Redesigning a nanobody against an Actinomadura carrier domain

The target was a carrier domain-containing protein from Actinomadura, and the sequence used may be just one domain of it. The site was a mostly helical surface with a few loop residues, where hydrophobic side chains lay among polar and charged ones.

Target sequence: MKLFRGRDTRGRVLSLLAKSQPGLSASGLRGDQRLQEDLGLDSLSVVAVAVRLHEELGVDLAALAERAPSVVTVDDLVKTVESLTDGAE

The binder was a nanobody (VHH) of 123 residues, starting from this sequence: QVQLVESGGGLVQAGGSLRLSCAASGSISVIAEAGWYRQAPGKERELVAAIDFFSWTKYADSVKGRFTISRDNAKNTVYLQMNSLKPEDTAVYYCNFDLLYLRGGRGEFHDYWGKGTPVTVSS

Predicted starting complex, target first:
């Protein structure tokens, strides 16, 4: 079974974000873009992304929720997910 | 078993402020979204403010700039700061939590409502 692990965490997070909004592509996302103000994510999209992060990357949602107020940009999300997945190695 | 306990309602003069609190009792998972709704006599219940998993907020137009919703995940509590109150804000205020549970890696949502707390704004 092929496993997509932490070495590609950024790519996987960007792919999940791109799927959350029509017209976004992973290649068009920049780390400094704000999730709400620049990318237009709404509450349904952000919960869907969070559930997908749990399902695909094993992210603990309680831990993510504790970090969520500090997650503003694409890079904030990527770094948060990396810390919640790479710290487990 | 989850119960939502509301506090902070009451009588206040126009121009005054109140802070509503809604705390979940019991063991809960993650608050996916929480909101405050209100219902005045003879009117339908309406959304006042909502806050989601990432603490992003939404407000009814009639309260923007006057009301602020916030959450404290460590206390499983959501707040509504109501400033510059007007008589038309008079209503029973209800909190709602939409809780996300992960069962076997799947997300299940369960919503809960408070019993309501009356707010009266006198002119």
């Amino acid at each position: 079974m092929k496993l997509f692990r932490g070495r590609d965490t950024r790519g996987r997070v960007l792919s999940l974000l791109a799927k959350s909004q029509p017209g976004l592509s992973a290649s068009g996302l920049r780390g400094d873009q704000r999730l709400q103000e620049d990318l237009g994510l709404d509450s349904l999209s952000v919960v869907a992304v969070a559930v997908r992060l749990h399902e695909e990357l094993g992210v603990d949602l309680a831990a993510l929720a504790e970090r969520a107020p500090s997650v503003v940009t694409v890079d904030d999300l990527v770094k948060t997910v990396e810390s919640l997945t790479d710290g487990a190695e | 078993q989850v119960q939502l306990v509301e506090s902070g309602g009451g009588l206040v003069q126009a121009g005054g402020s109140l802070r509503l609190s809604c705390a979940a009792s019991g063991s809960i998972s993650v608050i996916a979204e929480a909101g405050w709704y209100r219902q005045a006599p003879g009117k339908e219940r309406e959304l006042v403010a909502a806050i989601d998993f990432f603490s992003w907020t939404k407000y009814a137009d009639s309260v923007k700039g006057r009301f602020t919703i916030s959450r404290d995940n460590a206390k499983n509590t959501v707040y509504l700061q109501m400033n510059s109150l007007k008589p038309e804000d008079t209503a029973v205020y209800y909190c709602n939590f939409d809780l996300l549970y992960l069962r076997g890696g799947r997300g299940e949502f369960h919503d809960y409502w408070g019993k309501g707390t009356p707010v009266t704004v006198s002119s």

Residues are numbered sequentially along each chain, not by an antibody scheme. All structures and binding changes came from computational prediction, and none was measured in the lab.

In the starting model, all three of the nanobody's binding loops (CDRs) reached the target. Val30 in CDR1 lay against target Leu61 and Ala62. In CDR2, Asp52 hydrogen-bonded to target Ser43, while Phe53, Phe54 and Trp56 covered a largely hydrophobic patch. Leu102 and Phe109 made the contacts from CDR3. Each variant below was built on, and compared with, the best design up to that point, called the reference.

1. With G107R, binding to the target was expected to increase relative to the starting design. Gly107, in CDR3, had made no lasting contact. The arginine lay against target Val51 and formed a salt bridge with Glu55, although it also came near the like charge of target Arg52. Arginine offers both a hydrocarbon stem and a charged tip, and the packing and ion pair probably outweighed the repulsion. This variant became the reference.

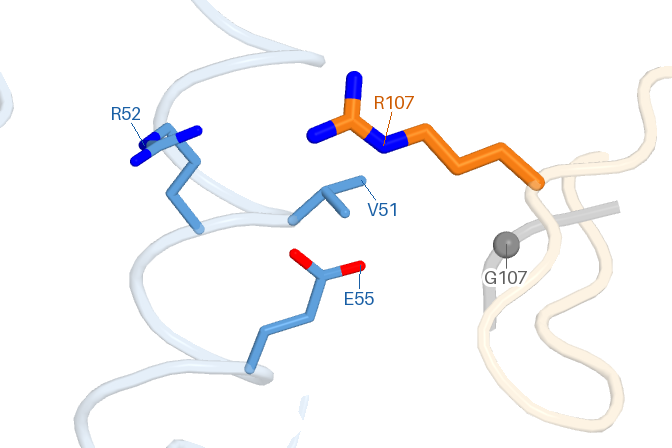
G107R beside target Val51, Arg52 and Glu55, with the old side chain in gray, the new one in orange and target residues in blue. These views use one predicted model apiece and draw its polar contacts as dashes; the discussion ignores those that don't recur across predictions.

2. The binder carrying A32V+F53Y was predicted to outperform the reference. In CDR1, Ala32 had only grazed target Val47, whereas valine packed against it. In CDR2, Tyr53 kept the phenylalanine's contacts with target Ala50, Leu64 and Ala65, added Val47, and hydrogen-bonded to the backbone of Leu61 instead of packing against that residue. Binder Glu33 also gained a hydrogen bond to target Ser43, while CDR3 gave up some contacts. Closer packing and the tyrosine hydroxyl may both have helped, but their shares could not be separated. Both changes were kept.

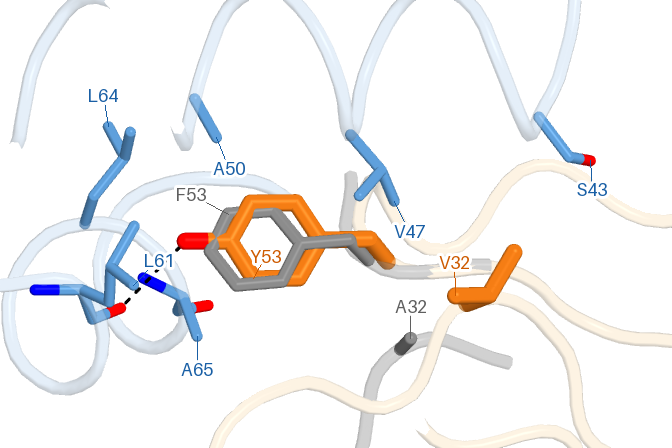
A32V+F53Y with target Ser43, Val47, Ala50, Leu61, Leu64 and Ala65.

3. For predicted binding, D52Y+L102R was very harmful. Binder Asp52 had packed against and hydrogen-bonded to target Ser43, and binder Leu102 had rested on target Val51. The variant could not be placed reliably on the target, so there were no new contacts to read. A large ring may have crowded the serine, or a charge may have suited the valine poorly, and either change could have been responsible. Both were dropped.

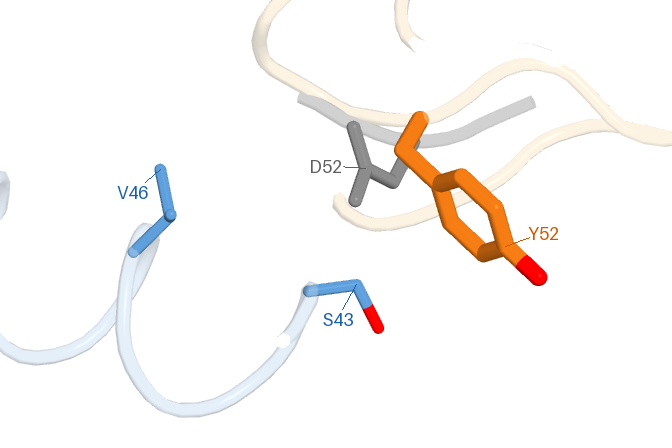
D52Y with target Ser43 and Val46.

4. The S29G+D52N variant was modelled as a better binder than the reference. Position 29, in CDR1, had no stable contact as either serine or glycine, and Asn52 held target Ser43 just as the aspartate had. The differences lay nearby: binder Val32, Tyr53 and Phe54 picked up target Ser43, Val46 and Leu64, respectively, while binder Val30 left target Val47. Asparagine keeps aspartate's shape without its charge, which may make it easier to bury, but the glycine could also have let CDR1 settle differently. The pair was carried forward.

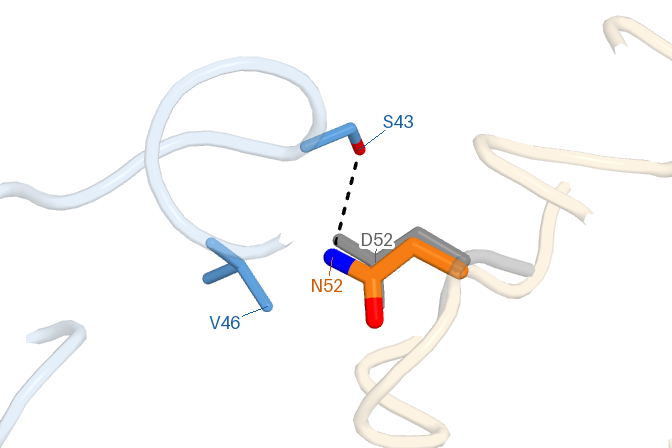
D52N with target Ser43 and Val46.

5. Judged against the reference, W56Q greatly diminished predicted binding. Trp56, in CDR2, had spread across target Leu35, Gln36, Leu41 and Val46, and with glutamine there the model found no trustworthy binding arrangement. The broad indole ring probably supplied a hydrophobic cover that a smaller, flexible, polar side chain could not. Tryptophan stayed.

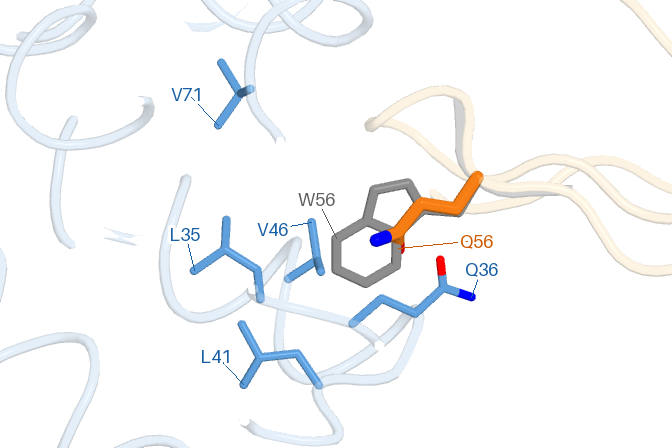
W56Q, laid onto the reference's pose, with target Leu35, Gln36, Leu41, Val46 and Val71.

6. Once E33G was introduced, binding was expected to decrease relative to the reference. Glu33, in CDR1, had touched target Ser43 and hydrogen-bonded to it, and glycine did neither. Its neighbor Val32 lost contact with the serine too. Other contacts came and went, including a new one between binder Leu102 and target His54, but the gains apparently did not make up for the looser hold on Ser43. The change was discarded.

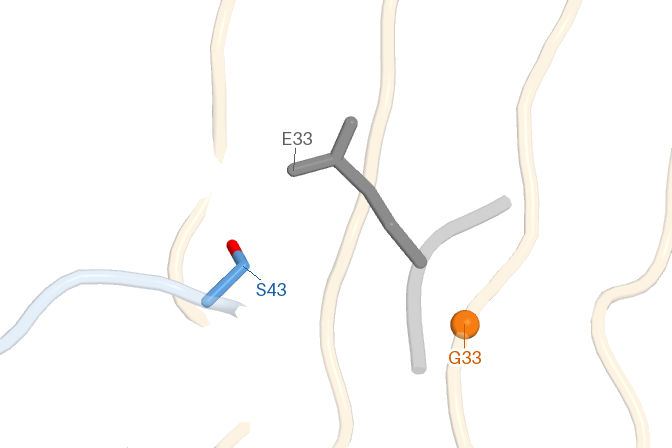
E33G with target Ser43.

7. The nanobody carrying Y53V fell far short of the reference in computed binding. Valine still reached target Val47 and Ala65, but lost Val46, Ala50 and Leu64, along with the hydrogen bond to the Leu61 backbone. Several binder contacts around target Ser43 went as well. Being hydrophobic seemed insufficient here, since a short, branched side chain cannot span the surface that a ring covers. Tyr53 was retained.

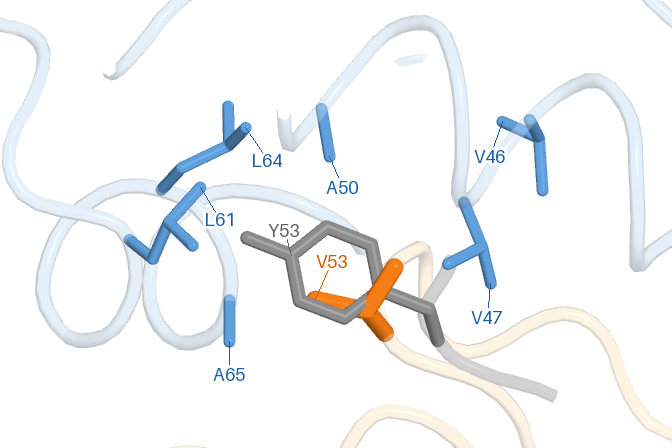
Y53V with target Val46, Val47, Ala50, Leu61, Leu64 and Ala65.

8. L100N was strongly detrimental to predicted binding. Leu100, in CDR3, had only brushed target Val47 and Val51, and asparagine still brushed Val47. Elsewhere, binder Tyr53 lost target Val46 and binder Phe54 lost target Val71, while other contacts appeared. These shifts did not explain so large a drop. The leucine may have supported the shape of its loop or sheltered the nearby hydrophobic surface, and it was left in place.

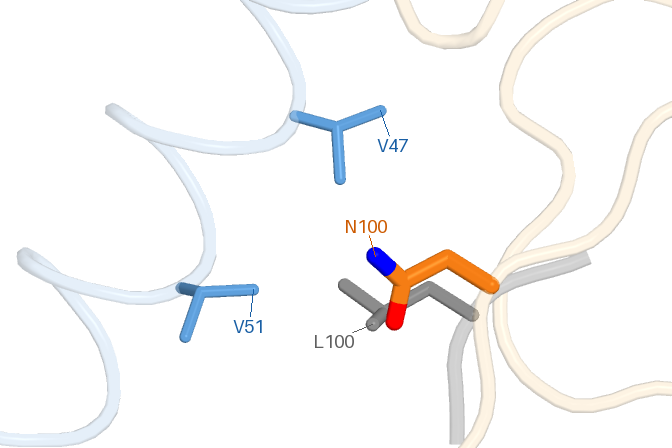
L100N with target Val47 and Val51.

9. The F54D variant was predicted to be a much worse binder than the reference. Phe54, in CDR2, had sat among target Leu35, Val46, Leu64, Ala68 and Val71, and the aspartate version yielded no dependable complex. None of those target side chains can compensate for a charge, so stripping water from a carboxylate there would probably be costly. The change was not kept.

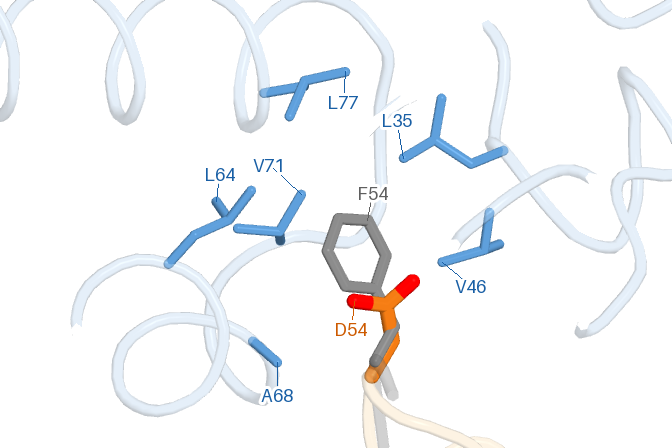
F54D, laid onto the reference's pose, with target Leu35, Val46, Leu64, Ala68, Val71 and Leu77.

10. Compared with the reference, V30G+Y53H gave far weaker modelled binding. Binder Val30 had been only in glancing contact with target Val47 and Leu61, while Tyr53 had been extensively packed. The variant's position on the target was uncertain. Histidine is shorter and more polar than tyrosine, which makes it a plausible cause given the result for Y53V, though added flexibility from the glycine could have contributed. Neither change went forward.

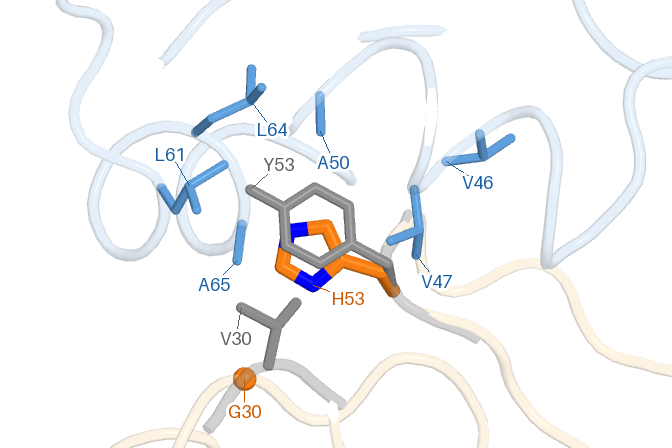
V30G+Y53H, laid onto the reference's pose, with target Val46, Val47, Ala50, Leu61, Leu64 and Ala65.

11. With N52T, binding was expected to fall well below that of the reference. Threonine still packed against target Ser43 but no longer hydrogen-bonded to it, and binder Phe54 gained a contact with target Leu77. Both aspartate and asparagine had made that bond. Threonine's hydroxyl sits closer to the backbone, so the likely lesson was that a polar group needs suitable reach and direction to be useful. Asn52 stayed.

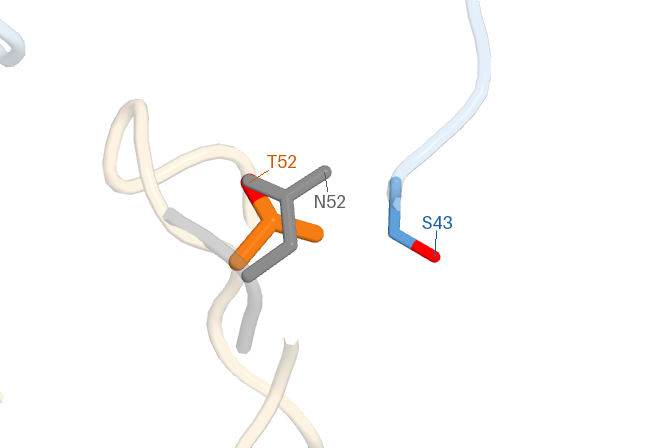
N52T with target Ser43.

12. The binder carrying V30I roughly matched the reference in predicted binding. Where valine had skimmed target Val47 and Leu61, the longer isoleucine packed against Leu61. That contact seemed to add little, as might happen at the edge of an interface. The reference kept its valine.

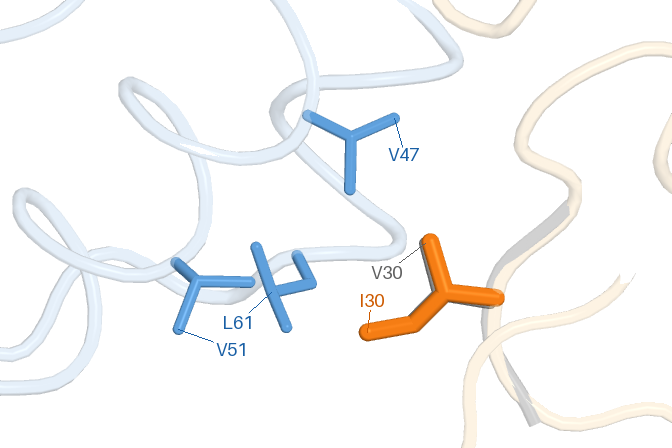
V30I with target Val47, Val51 and Leu61.

13. For computed binding, Y53T+F54W was a large setback. Of the tyrosine's target contacts, Thr53 kept only Ala65. Trp54 occupied much the same patch as phenylalanine, trading target Leu64 for Leu77. The loss of the ring at binder position 53 echoed Y53V and could account for the drop, but tryptophan was not tested alone at 54, so its own effect remained unknown. Both changes were dropped.

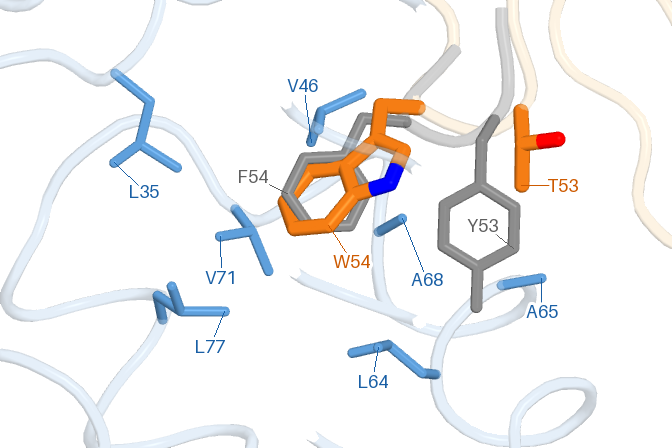
Y53T+F54W with target Leu35, Val46, Leu64, Ala65, Ala68, Val71 and Leu77.

14. The F54L variant was a better predicted binder than the reference. Leucine kept target Val46 and Ala68 but gave up Leu35, Leu64 and Val71, so the contacts alone did not explain the gain. One possibility was that a smaller side chain, still hydrophobic unlike aspartate, fitted the patch with less strain than a rigid ring. This variant became the reference.

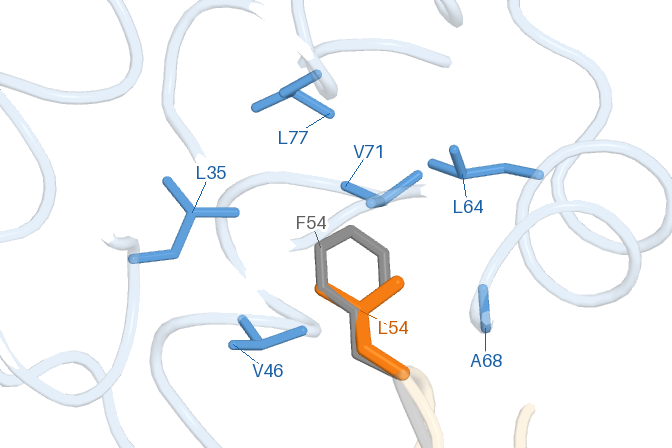
F54L with target Leu35, Val46, Leu64, Ala68, Val71 and Leu77.

15. Set against the reference, V32L sharply reduced modelled binding. Binder Val32 had nestled against target Ser43 and Val47, and with leucine no convincing placement emerged. Leucine is only one carbon larger, but it branches farther from the backbone. Since both alanine and valine had been accommodated, the space was probably too tight for it. Valine was retained.

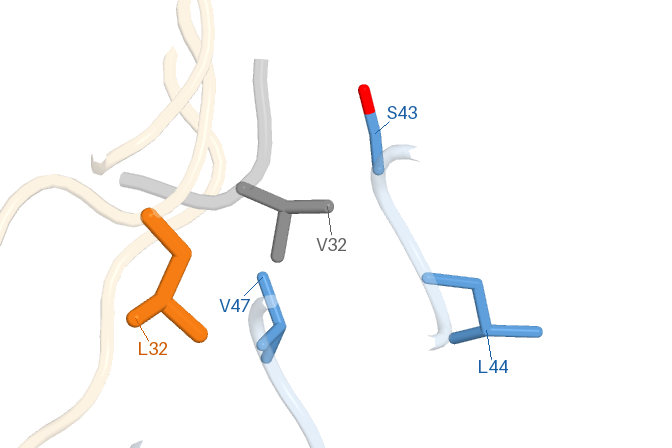
V32L with target Ser43, Leu44 and Val47.

16. With L102F in CDR3, binding was expected to decrease relative to the reference. Both leucine and phenylalanine packed against target Val51, so the contacts offered no clear reason. The ring may simply have added bulk without finding another partner. The change was discarded.

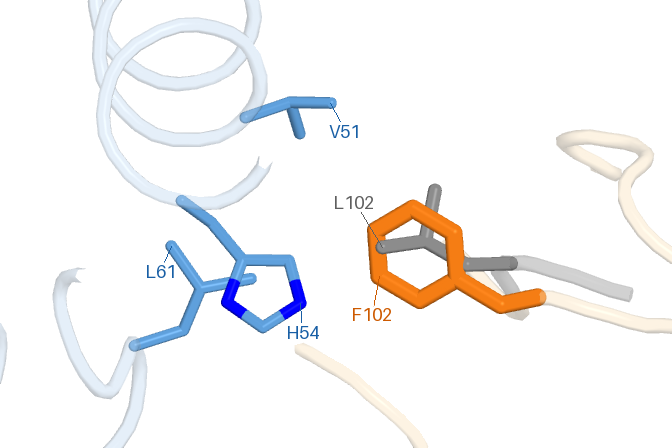
L102F with target Val51, His54 and Leu61.

The best design overall was variant 14, which carried S29G+A32V+D52N+F53Y+F54L+G107R. It was predicted to bind far better than the starting nanobody, and its interface was modelled with confidence.

Final sequence: QVQLVESGGGLVQAGGSLRLSCAASGSIGVIVEAGWYRQAPGKERELVAAINYLSWTKYADSVKGRFTISRDNAKNTVYLQMNSLKPEDTAVYYCNFDLLYLRGGRREFHDYWGKGTPVTVSS

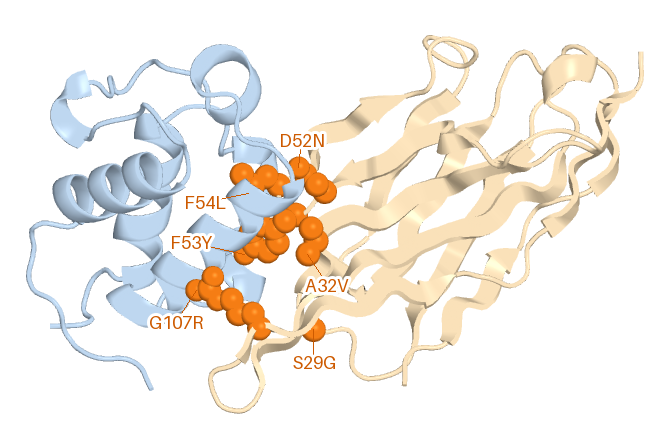
The whole final complex, with the target in pale blue, the binder in pale orange and the side chains that differ from the start as orange spheres.

Against this target, the predictions favored a hydrophobic center built from the binder's CDR2. Position 53 did best with a large ring, with tyrosine also reaching the backbone of target Leu61. Position 54 favored leucine over phenylalanine against target Val46 and Ala68, and position 56 favored tryptophan over glutamine. Beside this center, the best models held target Ser43 with hydrogen bonds from binder Glu33 and Asn52, and fitted a compact valine at binder position 32. In CDR3 they favored leucines at 100 and 102, and an arginine at 107 paired with target Glu55.

The predictions argued against shrinking binder residue 53, putting polar or charged groups at 54, 56 or 100, removing either hydrogen bond to target Ser43, and adding bulk beyond valine at binder position 32 or leucine at 102. Fit appeared to matter more than the extent of contact: Leu54 was favored while touching less of the target, and Leu100 mattered while hardly touching it at all.